The target is the EKC/KEOPS complex subunit PCC1/LAGE3 from Paragonimus westermani.

Target sequence: MAHSPTAYQLGVHLQFPDERSATIALRTLSVDAPPPRSSVTQTFHQDGKSLICQCVAPLSGDSKCDPSLQLGKLRIAAHAVVDLACLVLETVEAFRSSSLNGSTN

Starting binder sequence: QSRLPELKIYFKADDDDERIRRIEREIKEDVEEIFEEAQERRRSQFRSALKELPGPEELFRKILEIFSGKGSRENRIKVLRKLISQ

All structures and binding effects here are model predictions, and experiments might show something different.

## Mutant 1: K8->R

K8->R leaves predicted affinity about the same, and the starting design remains the baseline. Position 8 lies in the binder's first strand, where lysine and arginine both make a backbone hydrogen bond with target H13. Strands pair through their main chains, which probably explains why exchanging one long, positive side chain for another matters so little.

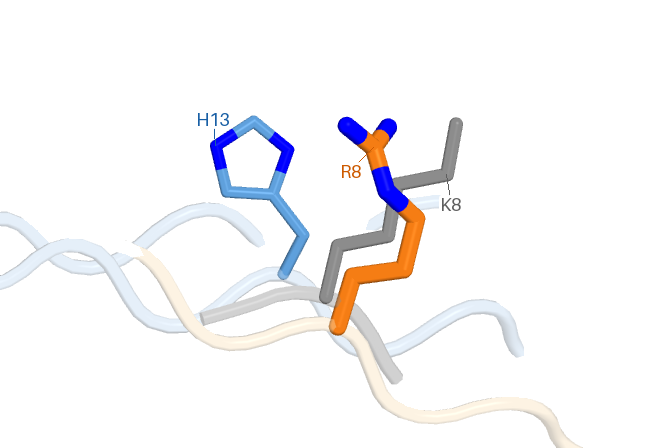
K8->R beside target H13, with the old side chain in gray, the new one in orange and target residues in blue. Only one of the repeated predictions is pictured each time, with dashes for its possible hydrogen bonds; the description keeps to bonds found in a majority of the models.

## Mutant 2: R76->A

With R76->A, the binder ranks about level with the baseline, which stays. R76, in helix 3, has no steady target contact, whereas alanine rests against target T28 in a shifted pose. Binder F35 gains packing on target V82, but binder R41 and R42 lose their salt bridges to target E90 and E93. The gains and losses may roughly cancel.

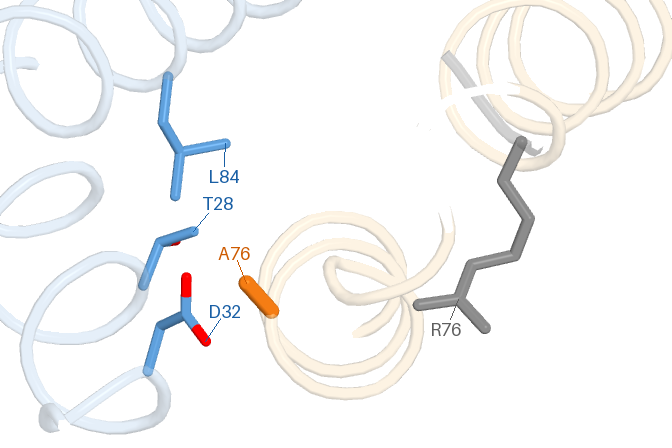
R76->A with target T28, D32 and L84, the old binder overlaid on the new pose.

## Mutant 3: S48->T/P54->Q

S48->T/P54->Q is expected to reduce affinity and is not kept. Neither serine nor threonine at position 48, in helix 1, touches the target steadily. The binder's loop residue P54 only grazes target R20 and S99, and glutamine makes no lasting contact. Farther away, binder Y10 loses a hydrogen bond to target H13. These contacts explain little, although removing proline may loosen the loop.

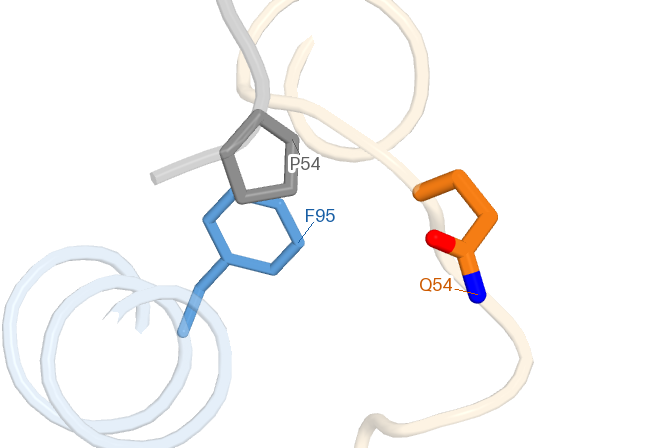
P54->Q near target F95, the old binder overlaid on the new pose.

## Mutant 4: L50->I/F60->K

Predicted affinity falls with L50->I/F60->K, so the baseline stands. Originally, L50 in binder helix 1 packs against target R96, and F60 in helix 2 against target R27. The mutant cannot be placed on the target with confidence. Lysine would bring a positive charge near an arginine, and isoleucine suits a helix less well than leucine, so either mutation could contribute.

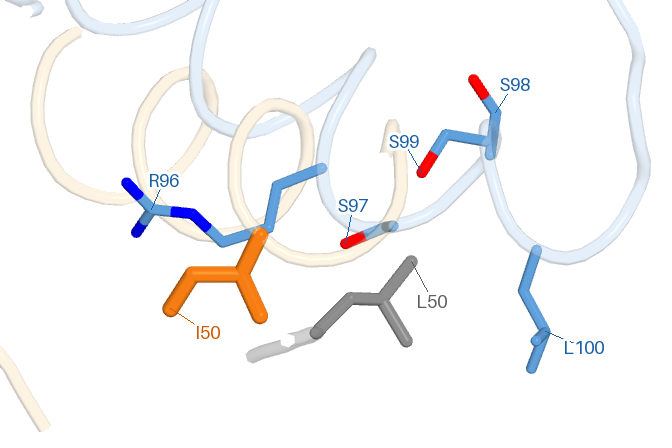
L50->I with target R96 through L100, the mutant overlaid on the earlier pose.

## Mutant 5: D30->S/I34->H

D30->S/I34->H is predicted to bind far better and becomes the baseline. Both positions are in binder helix 1. D30 forms a salt bridge with target R75, while its replacement, serine, hydrogen bonds to target H79. I34 packs against target H79 and D83; histidine packs against H79 and V82 and also hydrogen bonds to the H79 backbone.

The pose shifts as well. Binder I9 reaches target V12, binder F35 reaches target V82, and binder R42 trades its salt bridge with target E93 for one with D83. Binder R41 loses its bridge to target E90. Hydrogen bonds around target H79 plausibly seat the helix better, but we cannot divide the credit between the two mutations.

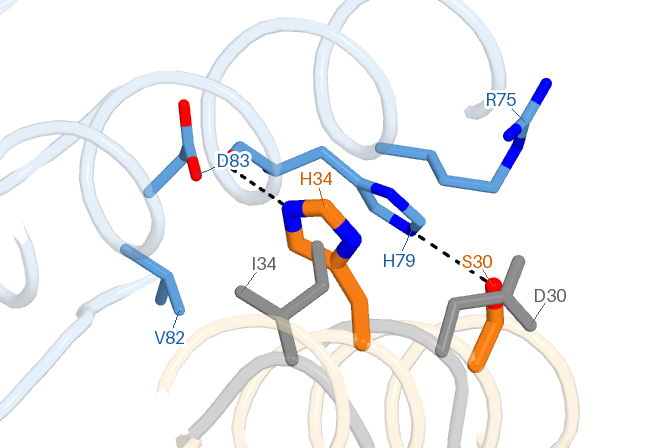
D30->S/I34->H with target R75, H79, V82 and D83.

## Mutant 6: L80->V

L80->V causes a large fall in predicted affinity and is discarded. In the current baseline, L80 of binder helix 3 packs against target T91. The shorter valine meets target L87 instead, and nearby binder R76 and V79 lose their packing on target T28 and V31. Leucine's reach and shape appear to matter here, since being hydrophobic is not enough.

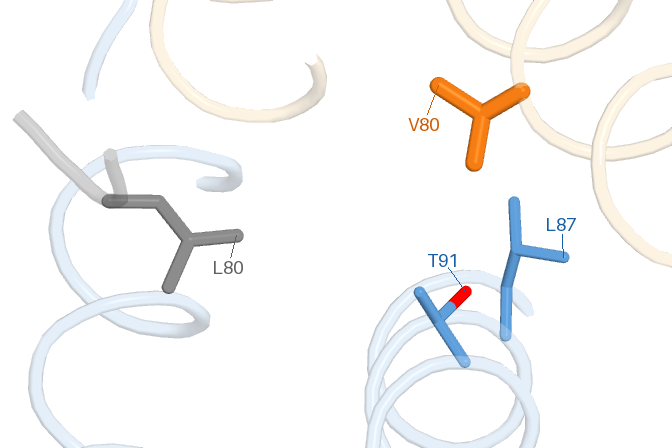
L80->V with target L87 and T91, the old binder overlaid on the new pose.

## Mutant 7: F11->A

The F11->A mutant is a much poorer predicted binder, and the baseline is unchanged. F11 sits in the binder's first strand and packs against L10 in a target strand. With alanine, no reliable pose emerges. Removing the aromatic ring probably leaves a hydrophobic gap beside the paired strands, and it may also weaken the binder's own core.

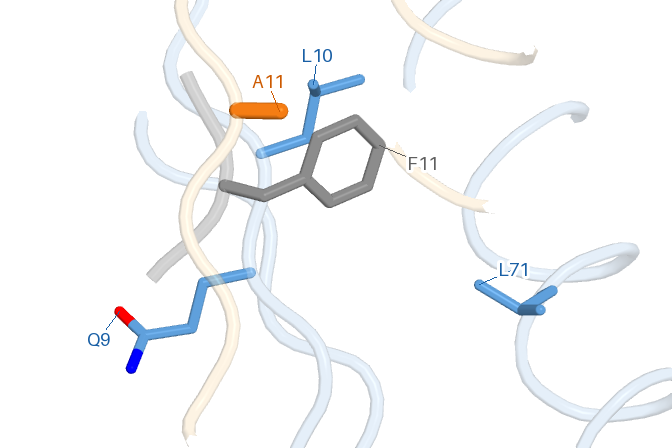
F11->A with target Q9, L10 and L71.

## Mutant 8: P5->V

P5->V is expected to enhance affinity and is carried into the baseline, alongside S30 and H34. P5, at the beginning of the binder's first strand, packs against target L89. Valine instead packs against target Q15 and makes a backbone hydrogen bond with it. Proline has no amide hydrogen to donate, whereas valine has one and favors strands, so the gain likely comes from extended strand pairing. Elsewhere, binder R76 gains a hydrogen bond to the backbone of target L29, while binder I9 loses contact with target V12.

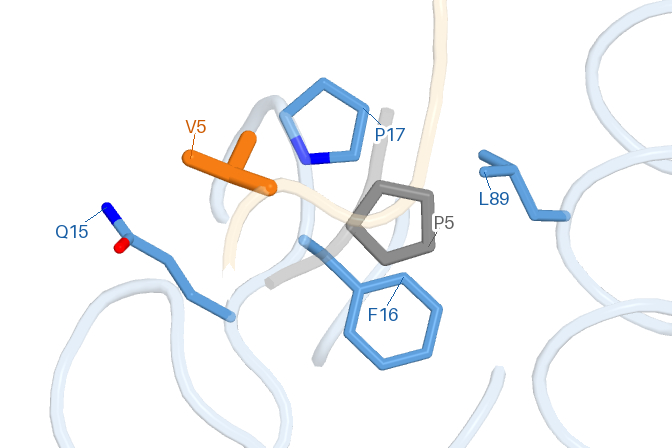
P5->V with target Q15, F16, P17 and L89.

## Mutant 9: L7->R/I27->L

L7->R/I27->L ranks worse and is set aside. L7, in the binder's first strand, packs against target L14. Arginine lies against target H13 and Q15 instead, with a backbone hydrogen bond to H13. In binder helix 1, I27 contacts target L71 and R75, while leucine contacts L10 and R75. Binder V5 and K12 also lose packing on target Q15 and Q9. A charged residue at a hydrophobic site may disturb the strand pairing, though the mutation at position 27 could share the blame.

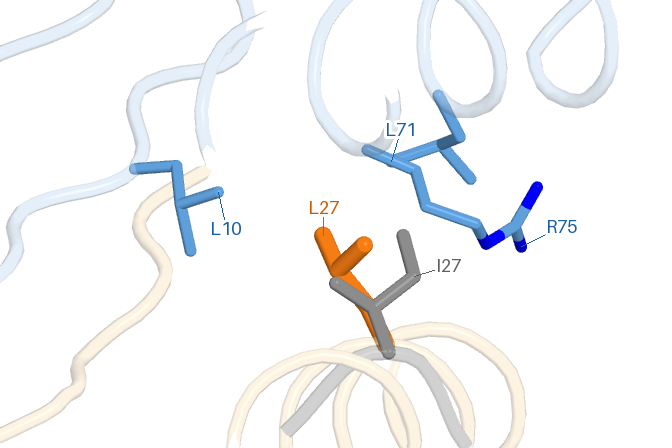
I27->L with target L10, L71 and R75.

## Mutant 10: F46->N

Predicted affinity drops with F46->N, and the baseline holds. F46, in binder helix 1, covers L87, E90 and T91 on a target helix. The small, polar asparagine makes no steady contact, and the pose shifts. Binder H34 now hydrogen bonds to target D83 in place of the H79 backbone, and binder R43 loses its salt bridge with target E90. The ring's broad surface seems to help hold the helix in place.

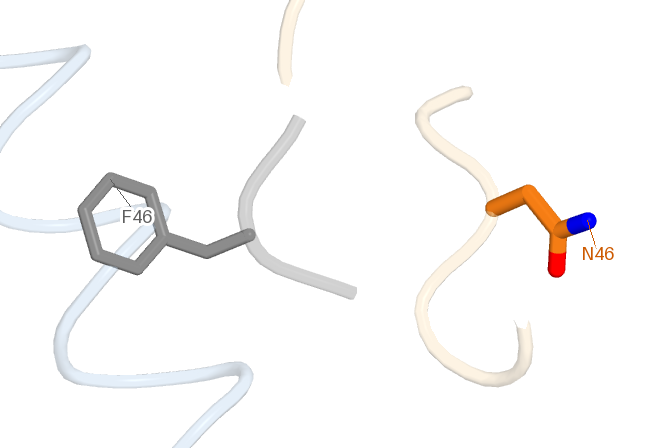
F46->N, the old binder overlaid on the new pose, with no target residue near enough to be drawn.

## Mutant 11: Q1->E

Q1->E makes no appreciable difference to predicted affinity and is not adopted. At the binder's N-terminus, Q1 only brushes target E93, and glutamate has no persistent contact. Binder K70 gains a salt bridge with target D83, without a net benefit. An exposed chain end can probably move away from a like charge at little cost.

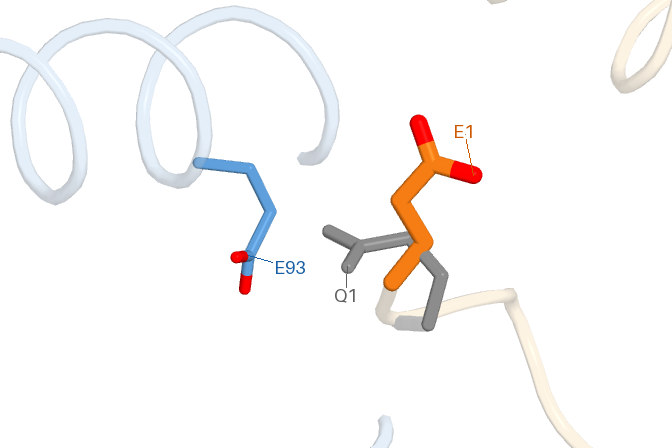
Q1->E near target E93.

## Mutant 12: N75->Y

The binder carrying N75->Y is predicted to bind worse, so asparagine stays. N75, in helix 3, lies at the fringe of the interface near target V31 and D32. Tyrosine packs against V31, and no other contacts are lost. The contacts do not explain the decline, and they show that added packing need not improve a design.

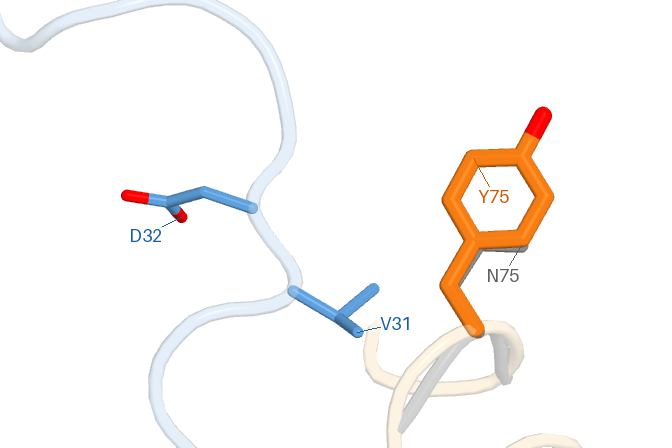
N75->Y with target V31 and D32.

## Mutant 13: Q39->L

Q39->L lowers predicted affinity and is left behind. Glutamine and leucine at this position in binder helix 1 both pack against target C86. Binder F35 gains a contact with C86 too, but binder S2 loses packing on target E93, and binder L4 on target F16 and A85. The cost may therefore be indirect, arising from a less well seated N-terminus.

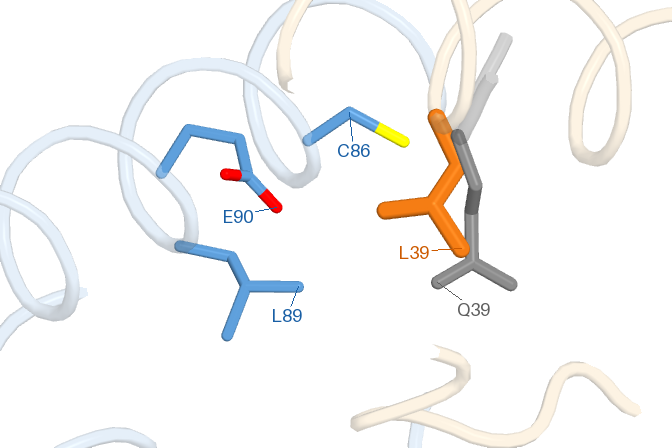
Q39->L with target C86, L89 and E90.

## Mutant 14: I27->M/F35->L

I27->M/F35->L is a poorer predicted binder than the baseline and does not replace it. Both residues are in binder helix 1. Methionine keeps the contacts of I27 with target L71 and R75 and adds L10 and L74. Leucine retains the contact of F35 with target V82 but no longer reaches L14. Binder I20 also loses packing on target Y8 and L71. Either the smaller residue at 35 or repacking around 27 could be responsible.

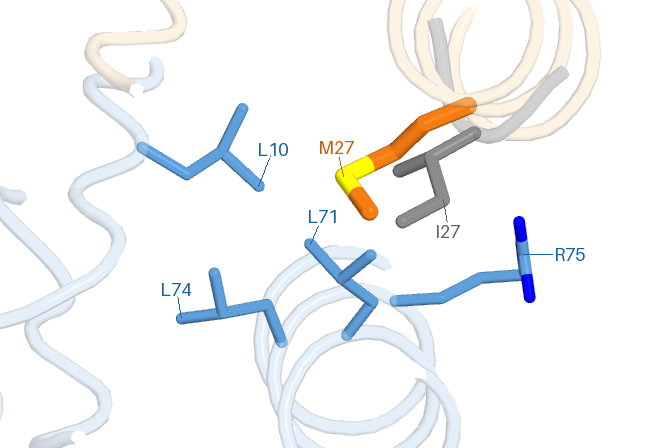
I27->M with target L10, L71, L74 and R75.

## Mutant 15: R3->P

R3->P ranks worse, and the baseline keeps arginine. R3, in the binder's N-terminal loop, makes only glancing contact with target P17 and L89. Proline packs against target E93, but binder S2, L4 and V5 lose their packing on target E93, A85 and Q15, respectively. Proline's restricted backbone may force its neighbors out of position.

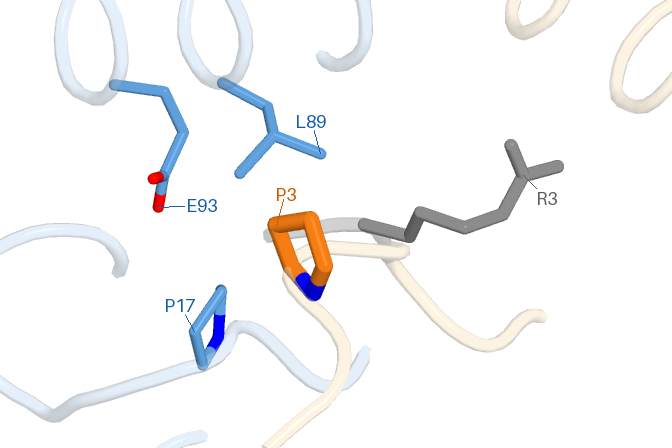
R3->P with target P17, L89 and E93.

## Mutant 16: L80->R

L80->R is expected to reduce affinity and is not retained. The packing of binder L80 against target T91 disappears, and arginine finds no steady partner. Binder F46, P56 and R76 also lose contact with target L87, F95 and T28, respectively. Valine and arginine differ greatly, yet both give up T91, which suggests that leucine's fit there supports the surrounding interface.

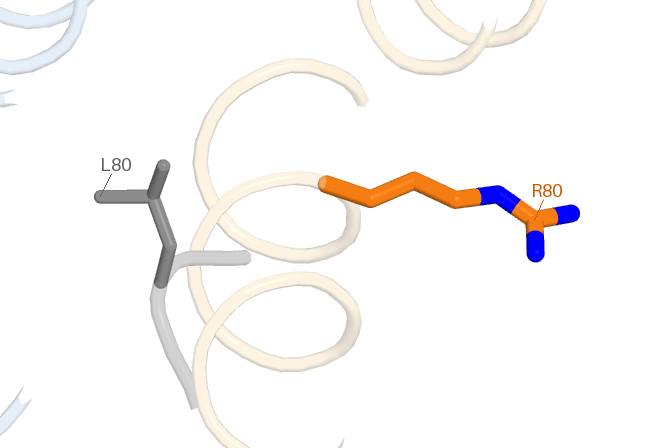
L80->R, the old binder overlaid on the new pose, with no target residue within drawing range.

## Mutant 17: I27->D/H34->Q

With I27->D/H34->Q, predicted affinity falls sharply, and the baseline remains. No dependable pose is found, so we can reason only from the old contacts in binder helix 1. Aspartate would put a charge where I27 packs against target L71 and R75. Glutamine can form hydrogen bonds but lacks the ring that H34 lays against target H79 and V82. The two effects cannot be separated.

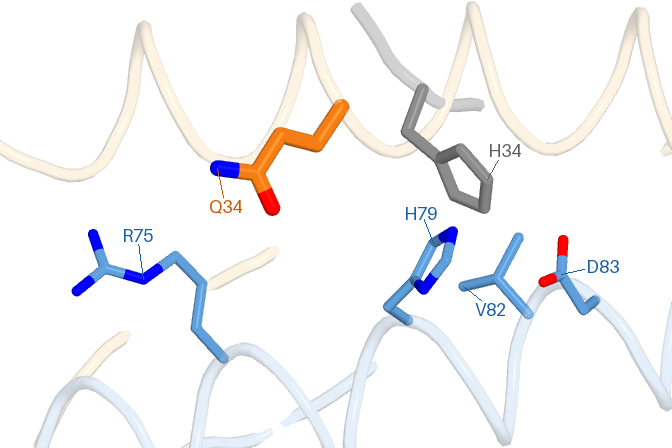
H34->Q with target R75, H79, V82 and D83.

## Mutant 18: A38->K/R73->Q

A38->K/R73->Q is predicted to bind worse and is dropped. A38, in binder helix 1, lightly touches target D83 and C86, and lysine packs against D83. R73, in binder helix 3, only skims target D32, and glutamine makes no steady contact. Meanwhile, binder R41 and R43 lose their salt bridges with target D83 and E90. Lysine may crowd an acidic site already served by arginines, although its effect is not isolated.

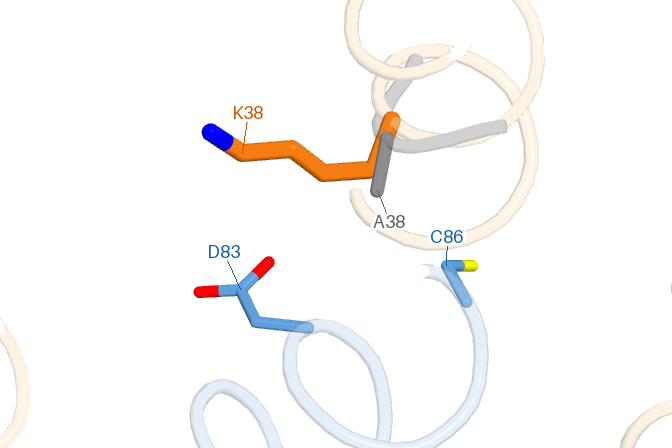
A38->K with target D83 and C86.

## The resulting design

The best design overall is mutant 8, which carries P5->V/D30->S/I34->H. It ranks far better than the start, and its interface is predicted with confidence.

Final binder sequence: QSRLVELKIYFKADDDDERIRRIEREIKESVEEHFEEAQERRRSQFRSALKELPGPEELFRKILEIFSGKGSRENRIKVLRKLISQ

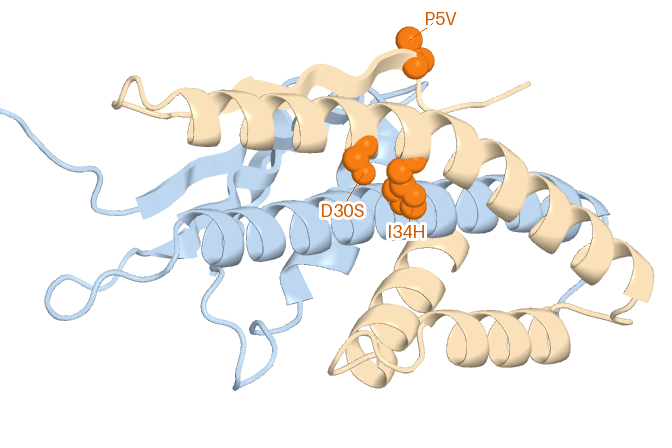
The whole final complex, with the target in pale blue, the binder in pale orange and side chains that differ from the start as orange spheres.

The predictions favor a binder strand, spanning positions 5 to 12, that pairs with target Q9 through Q15. Valine serves better than proline at its start, and position 8 accepts lysine or arginine. Hydrophobic binder L7, I9 and F11 pack against target L14 and L10, with strong evidence for keeping the ring of F11.

Along binder helix 1, the favored pattern is hydrophobic I20, I23 and I27 against target L71, followed by S30 and H34 together as hydrogen bonding partners for target H79. Aromatic F35 covers target L14 and V82, and aromatic F46 covers L87, E90 and T91. Between the two rings, binder R41, R42 and R43 pair with target D83 and E90. The preferences at binder positions 27 and 35 are less certain, since those mutations come only in pairs.

Binder helices 2 and 3 supply mostly hydrophobic side chains to target L87, T91 and F95, and leucine is preferred at position 80. The predictions argue against shrinking binder F11, F46 or L80, placing charges at hydrophobic packing sites, or putting proline at position 3 or 5. They also give no reward for the extra bulk of tyrosine at 75 or the greater hydrophobicity of leucine at 39.